# Single replacements in a minibinder against a PepSY domain-containing protein

The target was a PepSY domain-containing protein from Cyanobacteriota, possibly a single domain of it.

Target sequence: MVTLVVCLVCVHSAPAHAQTTLSSDSRVQLKGIGPVRVGMTVNEAKQAAGVPLVRVENAYGEEGDACYSLSAQGVPGLGFMVTDGRIARVEVGRESSIKTLSGAGIGSTEAQIQQLYPGQIVSTPHEYFDGGKYLTFIPKDEADKTFRVIFETDKGRVIEYRAGKLPEVQYIEGCA

Starting minibinder: PSSNNVKVKPELVEIGGKRVVIVTVKNLSGEPLSDSHMRRLAFQILWKLRDHLRENRVDEVIFIFT

Predicted structure:
């Protein structure tokens, strides 16, 4: 008799793995990406990221310390907005392959975004691109209501997106 | 930073044989924009438009702050 078997026990659950280093395989969530979370201080985020987070210099004007951008070195198209010394939003730019947990990303069609987040997308016209849109994900849970994911589309496809807290996640021109 | 305090409208036109994008930036804040703020906005707007500027072989960009 080999209940031993029972080492079933041994196979029950793979441990949940936390992302320990930011990469293009990291997934965007409503409140962060991998080990970096909205609300962290810059020092906490730098320690958590596993890659350098480098302040982006504005060549045409001073942004000051109240609002500025960080770039994740070695992870193309991944950045963060910092307000009042804390991470306010995750930014995914046009050169990135990073996706959300639901599989949305650069190049997703507007229809795909609607299908991935049924009933939770508000569509508004893009300010810059004729026919482009802002597709805003609005969470259902009360604990999450101050956070958004916003996809910007051009020619029917996502060209950049961001996730973070209100009001910063809504700033179209970033810190400018 | 305020994303709701300006309205940005880029338009491609041809002037004297050149392809020009005129970007009208309407200030909705009720306060005058500083020179530094106008420069930061211009840079950020150019960055967002960079693919369209290249695709349309734009020769010049003119910003009009109103």
């Amino acid at each position: 008799m080999v209940t031993l078997v029972v080492c079933l026990v041994c196979v029950h659950s793979a441990p949940a793995h936390a992302q320990t280093t930011l990469s293009s395989d990291s997934r965007v969530q409503l409140k962060g990406i991998g080990p970096v979370r909205v609300g962290m201080t810059v020092n906490e985020a730098k320690q958590a990221a596993g890659v350098p987070l480098v302040r982006v210099e504005n060549a045409y004007g001073e942004e000051g310390d109240a609002c500025y951008s960080l770039s994740a070195q070695g992870v193309p198209g991944l950045g963060f907005m910092v307000t009042d010394g804390r991470i306010a939003r995750v930014e995914v730019g046009r050169e990135s392959s990073i996706k959300t947990l639901s599989g949305a990303g650069i190049g997703s069609t507007e229809a795909q975004i609607q299908q991935l987040y049924p009933g939770q997308i508000v569509s508004t016209p893009h300010e810059y691109f004729d026919g482009g849109k802002y597709l805003t994900f609005i969470p259902k849970d009360e604990a999450d209501k101050t956070f958004r994911v916003i996809f910007e589309t051009d020619k029917g496809r996502v060209i950049e997106y961001r996730a973070g807290k209100l009001p910063e996640v809504q700033y179209i021109e970033g810190c400018a | 930073p305020s994303s709701n305090n300006v309205k940005v409208k880029p338009e491609l036109v041809e002037i004297g044989g050149k392809r020009v994008v005129i970007v009208t930036v309407k200030n909705l804040s009720g306060e005058p924009l500083s020179d530094s703020h106008m420069r930061r906005l211009a840079f950020q707007i150019l960055w967002k438009l960079r693919d369209h500027l290249r695709e349309n072989r734009v020769d010049e960009v003119i910003f009009i702050f109103t």

Nothing was measured in an assay; all structures and binding effects were model predictions.

## Trial 1: Q44→R

Replacing Q44 with arginine in the binder's first helix left predicted binding about level with the starting design. Both side chains lay against target E173 and A176, and the added positive charge formed no salt bridge with the glutamate. The starting design remained the incumbent.

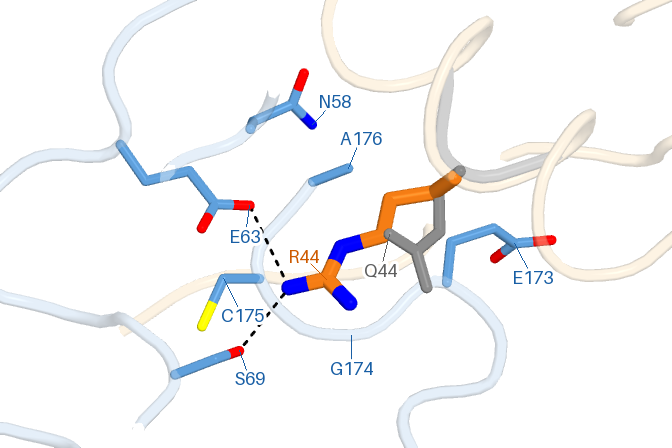
Q44→R near target E173 and A176, with the old side chain gray, the new one orange and target residues blue. Only one of the repeated predictions is pictured each time, with dashes for its possible hydrogen bonds; a bond that most other predictions lack is treated as absent in the text.

## Trial 2: P10→L

P10→L, in the binder's first strand, was computed to be unfavorable. Leucine rested on target Y128 as proline had. Binder K7 gained a salt bridge to target E127, while binder Q44 lost contact with target E173. Proline's rigid ring may have helped set the strand's position, and it was kept.

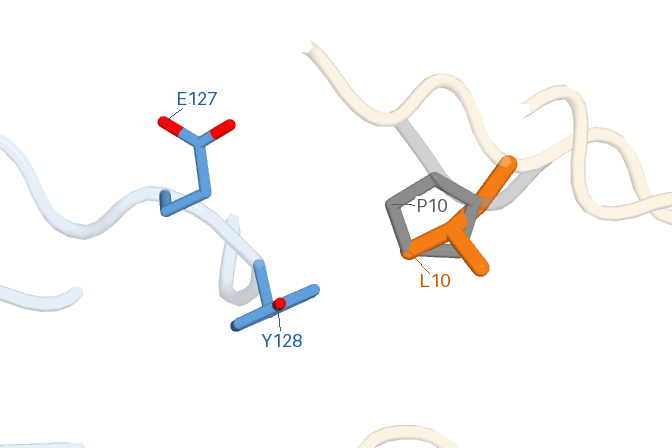
P10→L beside target E127 and Y128.

## Trial 3: R40→D

Computed binding was essentially unchanged by R40→D in the first helix. Arginine had touched target G61, E63 and A176 and hydrogen-bonded to the E62 backbone. Aspartate bonded to the target's G61 backbone instead, but sat near the like charge of E63. This contact seemed adaptable enough to absorb a charge reversal. The incumbent stood.

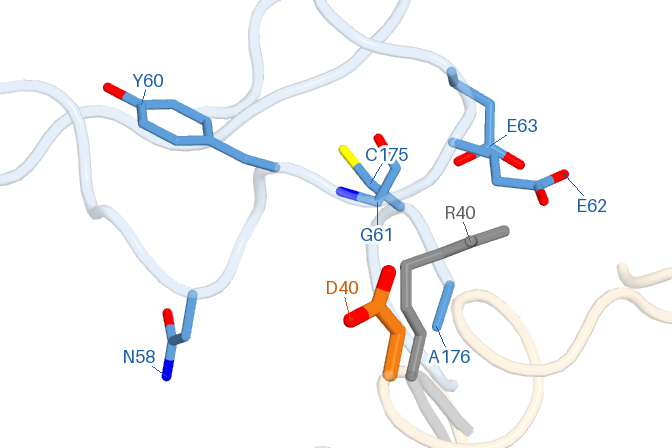
R40→D with target G61, E62, E63 and A176.

## Trial 4: S36→N

The helix replacement S36→N was computed to be neutral. Serine had only grazed target G61 and E62, and asparagine merely brushed target Y60. Neither small polar residue appeared to engage this loop enough to matter, and S36 stayed.

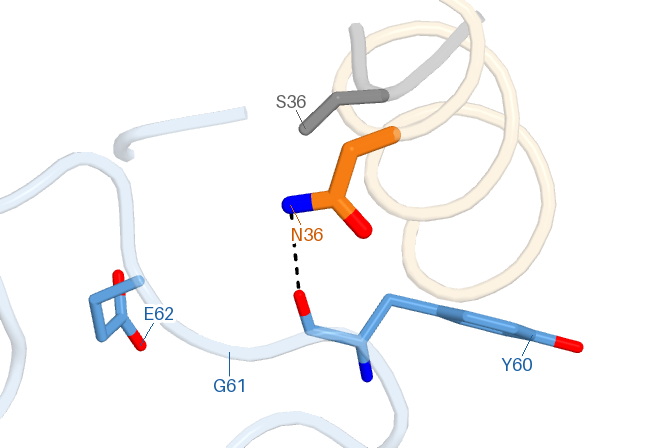
S36→N near target Y60, G61 and E62.

## Trial 5: H37→R

With H37→R in the same helix, computed binding went up. Histidine had scarcely reached target A176, whereas the longer arginine settled against it. Binder N4, in a loop, also gained hydrogen bonds to the backbone of target I172 and E173 and packed against E173. Arginine's reach may have helped seat the binder on the target's C-terminal loop. This variant became the incumbent.

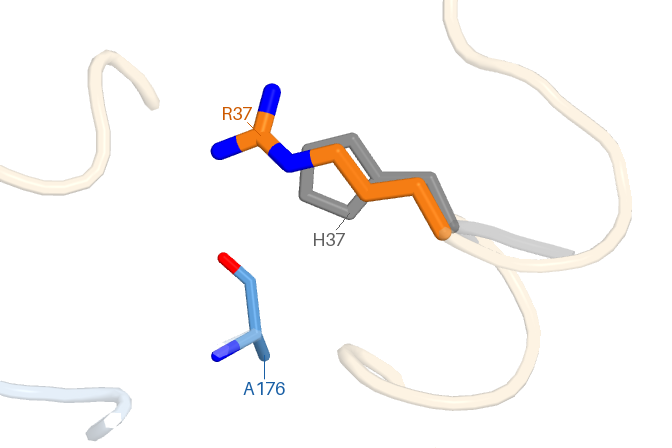
H37→R next to target A176.

## Trial 6: V8→Y

Predicted binding was far weaker after V8→Y in the first strand. Valine had packed against target Y128 and made a backbone hydrogen bond to target E127. The variant yielded no reliable binding pose, so its contacts were unknown. A bulky ring plausibly crowded a spot suited to compact, strand-favoring valine. The incumbent kept V8.

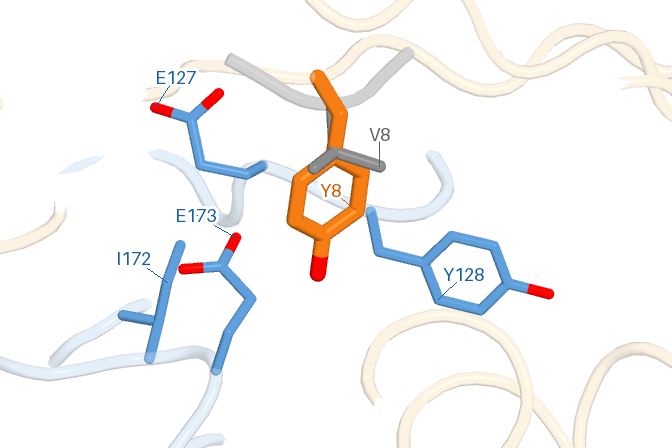
V8→Y with target E127, Y128, I172 and E173.

## Trial 7: K48→P

K48→P, in the first helix, was computed to be strongly unfavorable. Lysine had formed salt bridges with target E152 and E160, lain against Y128 and I172, and made a backbone hydrogen bond to R94, though the target's like-charged R162 was close. The variant could not be placed with confidence. Proline removed the charge and may also have distorted the helix, so the cause was ambiguous. It was discarded.

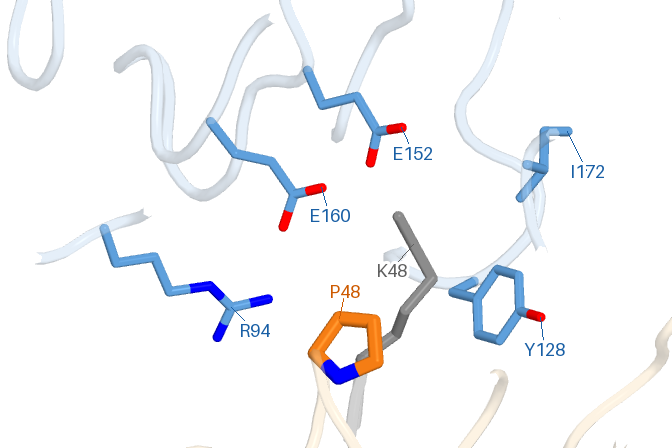
K48→P laid onto the earlier design's pose, with target R94, Y128, E152, E160 and I172.

## Trial 8: F43→Y

F43→Y in the helix made little difference to computed binding. In the incumbent, phenylalanine only skimmed target N58; tyrosine lay against target N58, A59 and Y60. Broader contact with this stretch brought no evident benefit, and F43 was retained.

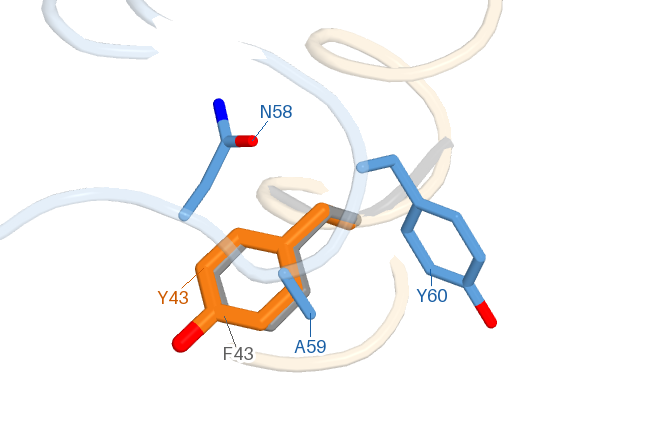
F43→Y alongside target N58, A59 and Y60.

## Trial 9: R37→M

Computed binding went down sharply with the helix replacement R37→M. Arginine had leaned on target A176, and no dependable pose emerged with methionine. Methionine is also long and flexible, so reach alone seemed insufficient; a polar end group, which histidine also had, may have mattered. The incumbent was unchanged.

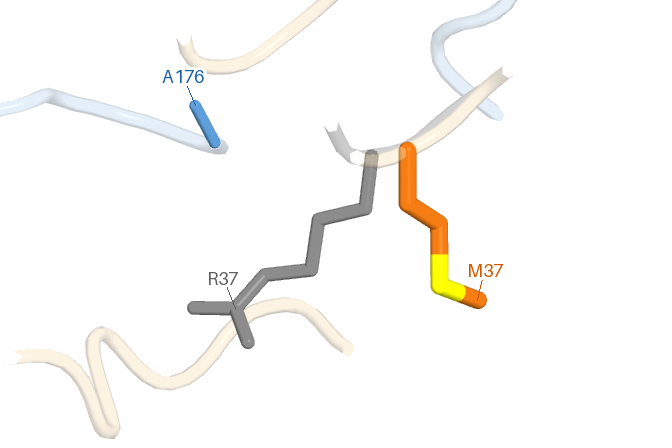
R37→M beside target A176.

## Trial 10: K48→M

K48→M made predicted binding much weaker, and the complex had no convincing arrangement. Methionine suits a helix and resembles lysine's hydrocarbon stem, but cannot form salt bridges to target E152 and E160. This implicated the lost charge more directly than proline had. Lysine stayed.

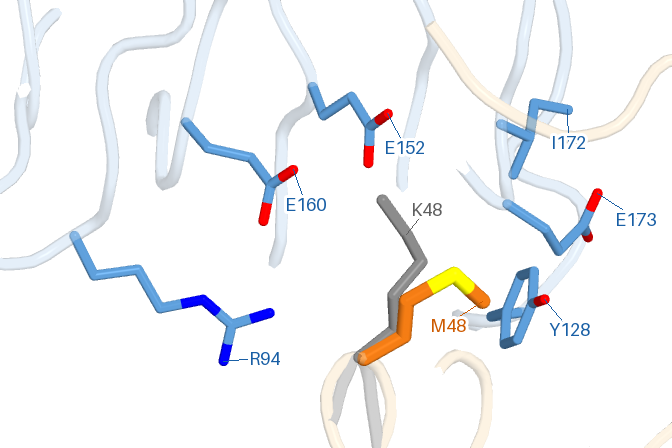
K48→M laid onto the earlier design's pose, with target Y128, E152, E160 and I172.

## Trial 11: R50→H

The helix replacement R50→H was computed to be unfavorable. Arginine had packed against target R94 despite their shared charge. Histidine made no lasting target contact, and binder K48 lost its backbone hydrogen bond to R94. Those interactions apparently outweighed any repulsion between the arginines, and the incumbent held.

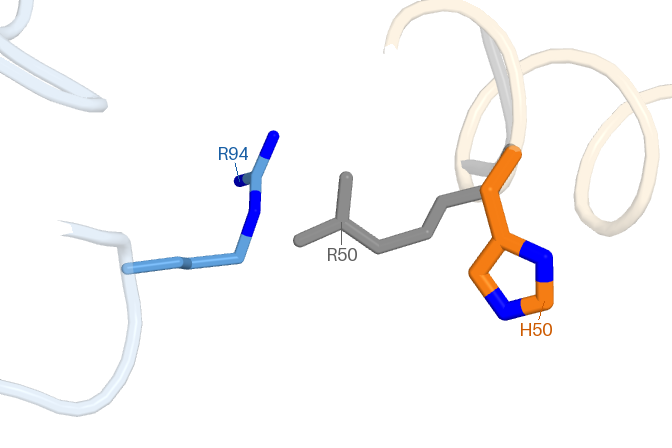
R50→H near target R94.

## Trial 12: R37→E

After R37→E, predicted binding was far weaker. Arginine had contacted target A176, whereas the glutamate variant had no trustworthy pose. A negative charge might suit the neighborhood of target E173 poorly, but uncharged methionine had also fared badly, so repulsion could not be the whole explanation. R37 was kept.

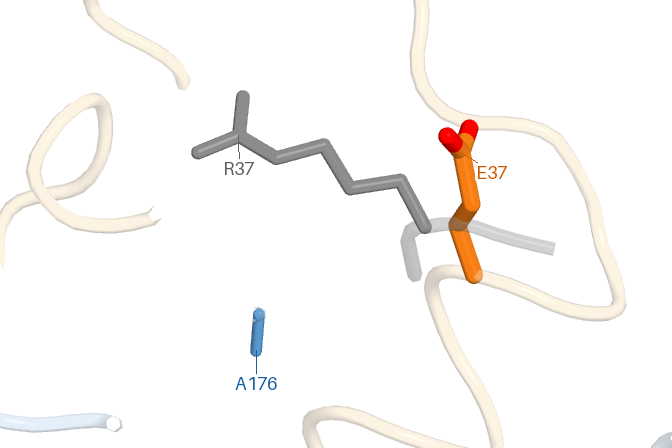
R37→E with target A176.

## Trial 13: I45→L

I45→L in the helix sent computed binding down steeply. Both isomers touched target Y128, but with leucine, binder N4 lost its hydrogen bonds to the backbone of target I172, E173 and G174. The local contact did not explain the drop; different branching may have shifted the fit enough to dislodge N4. The replacement was dropped.

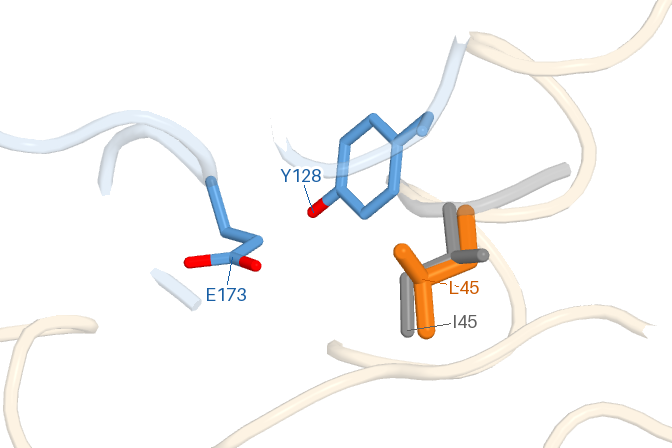
I45→L with target Y128 and E173.

## Trial 14: K48→Y

K48→Y was computed to be highly unfavorable, and its binding pose was uncertain. An aromatic ring could in principle pack against target Y128, but it offered no charge to target E152 and E160. Like proline and methionine, tyrosine suggested that those salt bridges were needed. The incumbent remained.

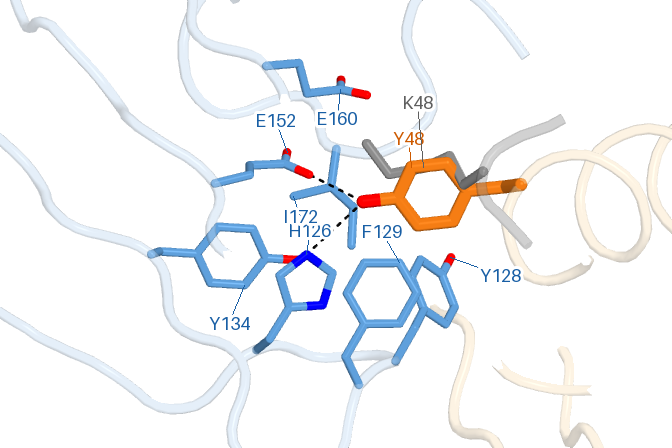
K48→Y among target Y128, F129, E152 and E160.

## Trial 15: Q44→F

Predicted binding was stronger with Q44→F in the helix. Glutamine had rested on target E173 and A176; phenylalanine lay against target I172 and E173. Binder K48 gave up contact with I172 but was no longer near the like charge of target R162. Since arginine had been neutral here in the starting design, the gain plausibly came from a nonpolar ring covering the isoleucine. This variant became the incumbent.

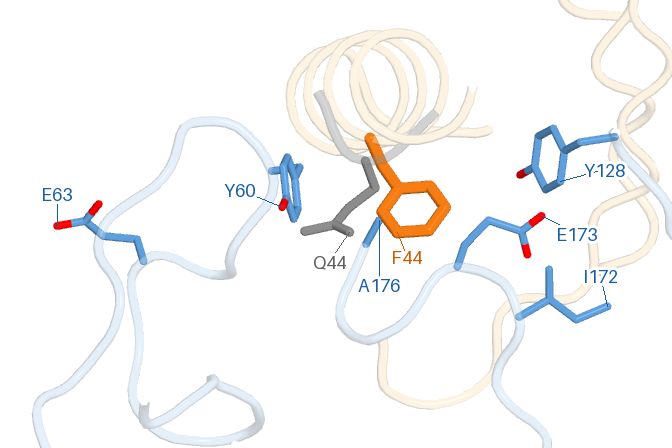
Q44→F with target Y128, I172, E173 and A176.

## Trial 16: V6→K

With V6→K in the first strand, computed binding went down. Valine had hardly met target E173, while lysine formed a salt bridge to it. Binder P1 and L49 gained contacts with target Y171 and F129, respectively. However, binder N4 lost its packing against target Y171 and its hydrogen bonds to the I172 and E173 backbone, which probably cost more than the new contacts supplied. V6 was kept.

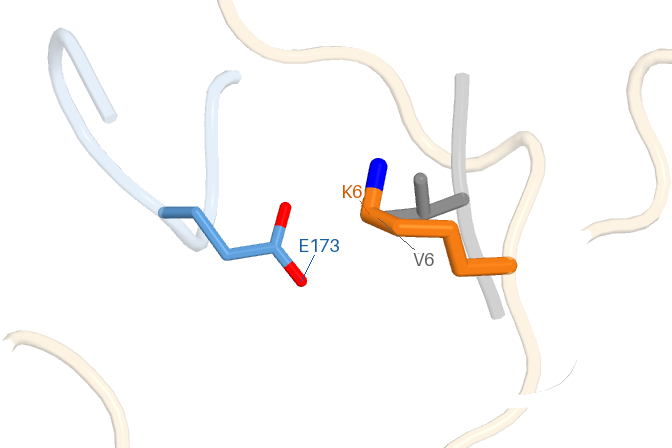
V6→K next to target E173.

## Final design

The best design carried H37→R and Q44→F. Its predicted binding was far stronger than the starting design's, and its interface was modelled with confidence.

Final sequence: PSSNNVKVKPELVEIGGKRVVIVTVKNLSGEPLSDSRMRRLAFFILWKLRDHLRENRVDEVIFIFT

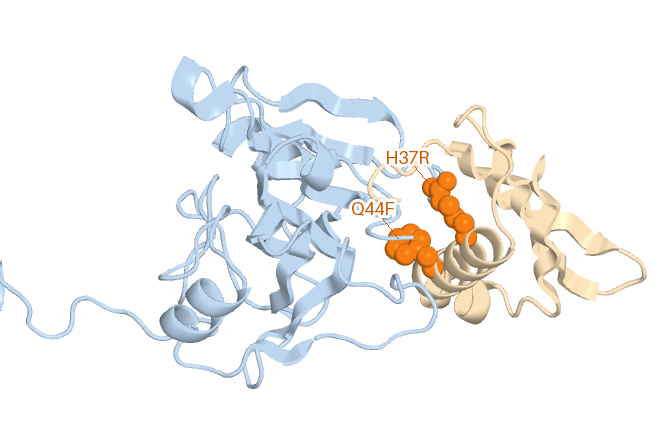
The final complex, with the target pale blue, the binder pale orange and the changed side chains, R37 and F44, as orange spheres.

## What the predictions favored

The predictions favored a helix presenting the positive charge of K48 to target E152 and E160. Binder V8, P10, I45 and L49 packed around target Y128, where shape appeared to matter: tyrosine at 8 and leucine at 10 or 45 were disfavored. Binder D51 and E55 paired with target R94 and K155, and binder H52 met target F129 and D154, although these positions and L49 went untested.

Along the target's C-terminal loop, the predictions favored an aromatic ring at binder position 44 and arginine at 37. R37 was not among the final interface contacts, so its benefit may have been indirect. Hydrogen bonds from binder N4 to that loop's backbone looked worth preserving, an inference drawn from replacements elsewhere. Binder positions 36, 40 and 43 each tolerated the replacement tried.

The predictions argued against uncharged residues at 48, methionine or glutamate at 37, histidine at 50, and a new salt bridge gained at the expense of N4's hydrogen bonds.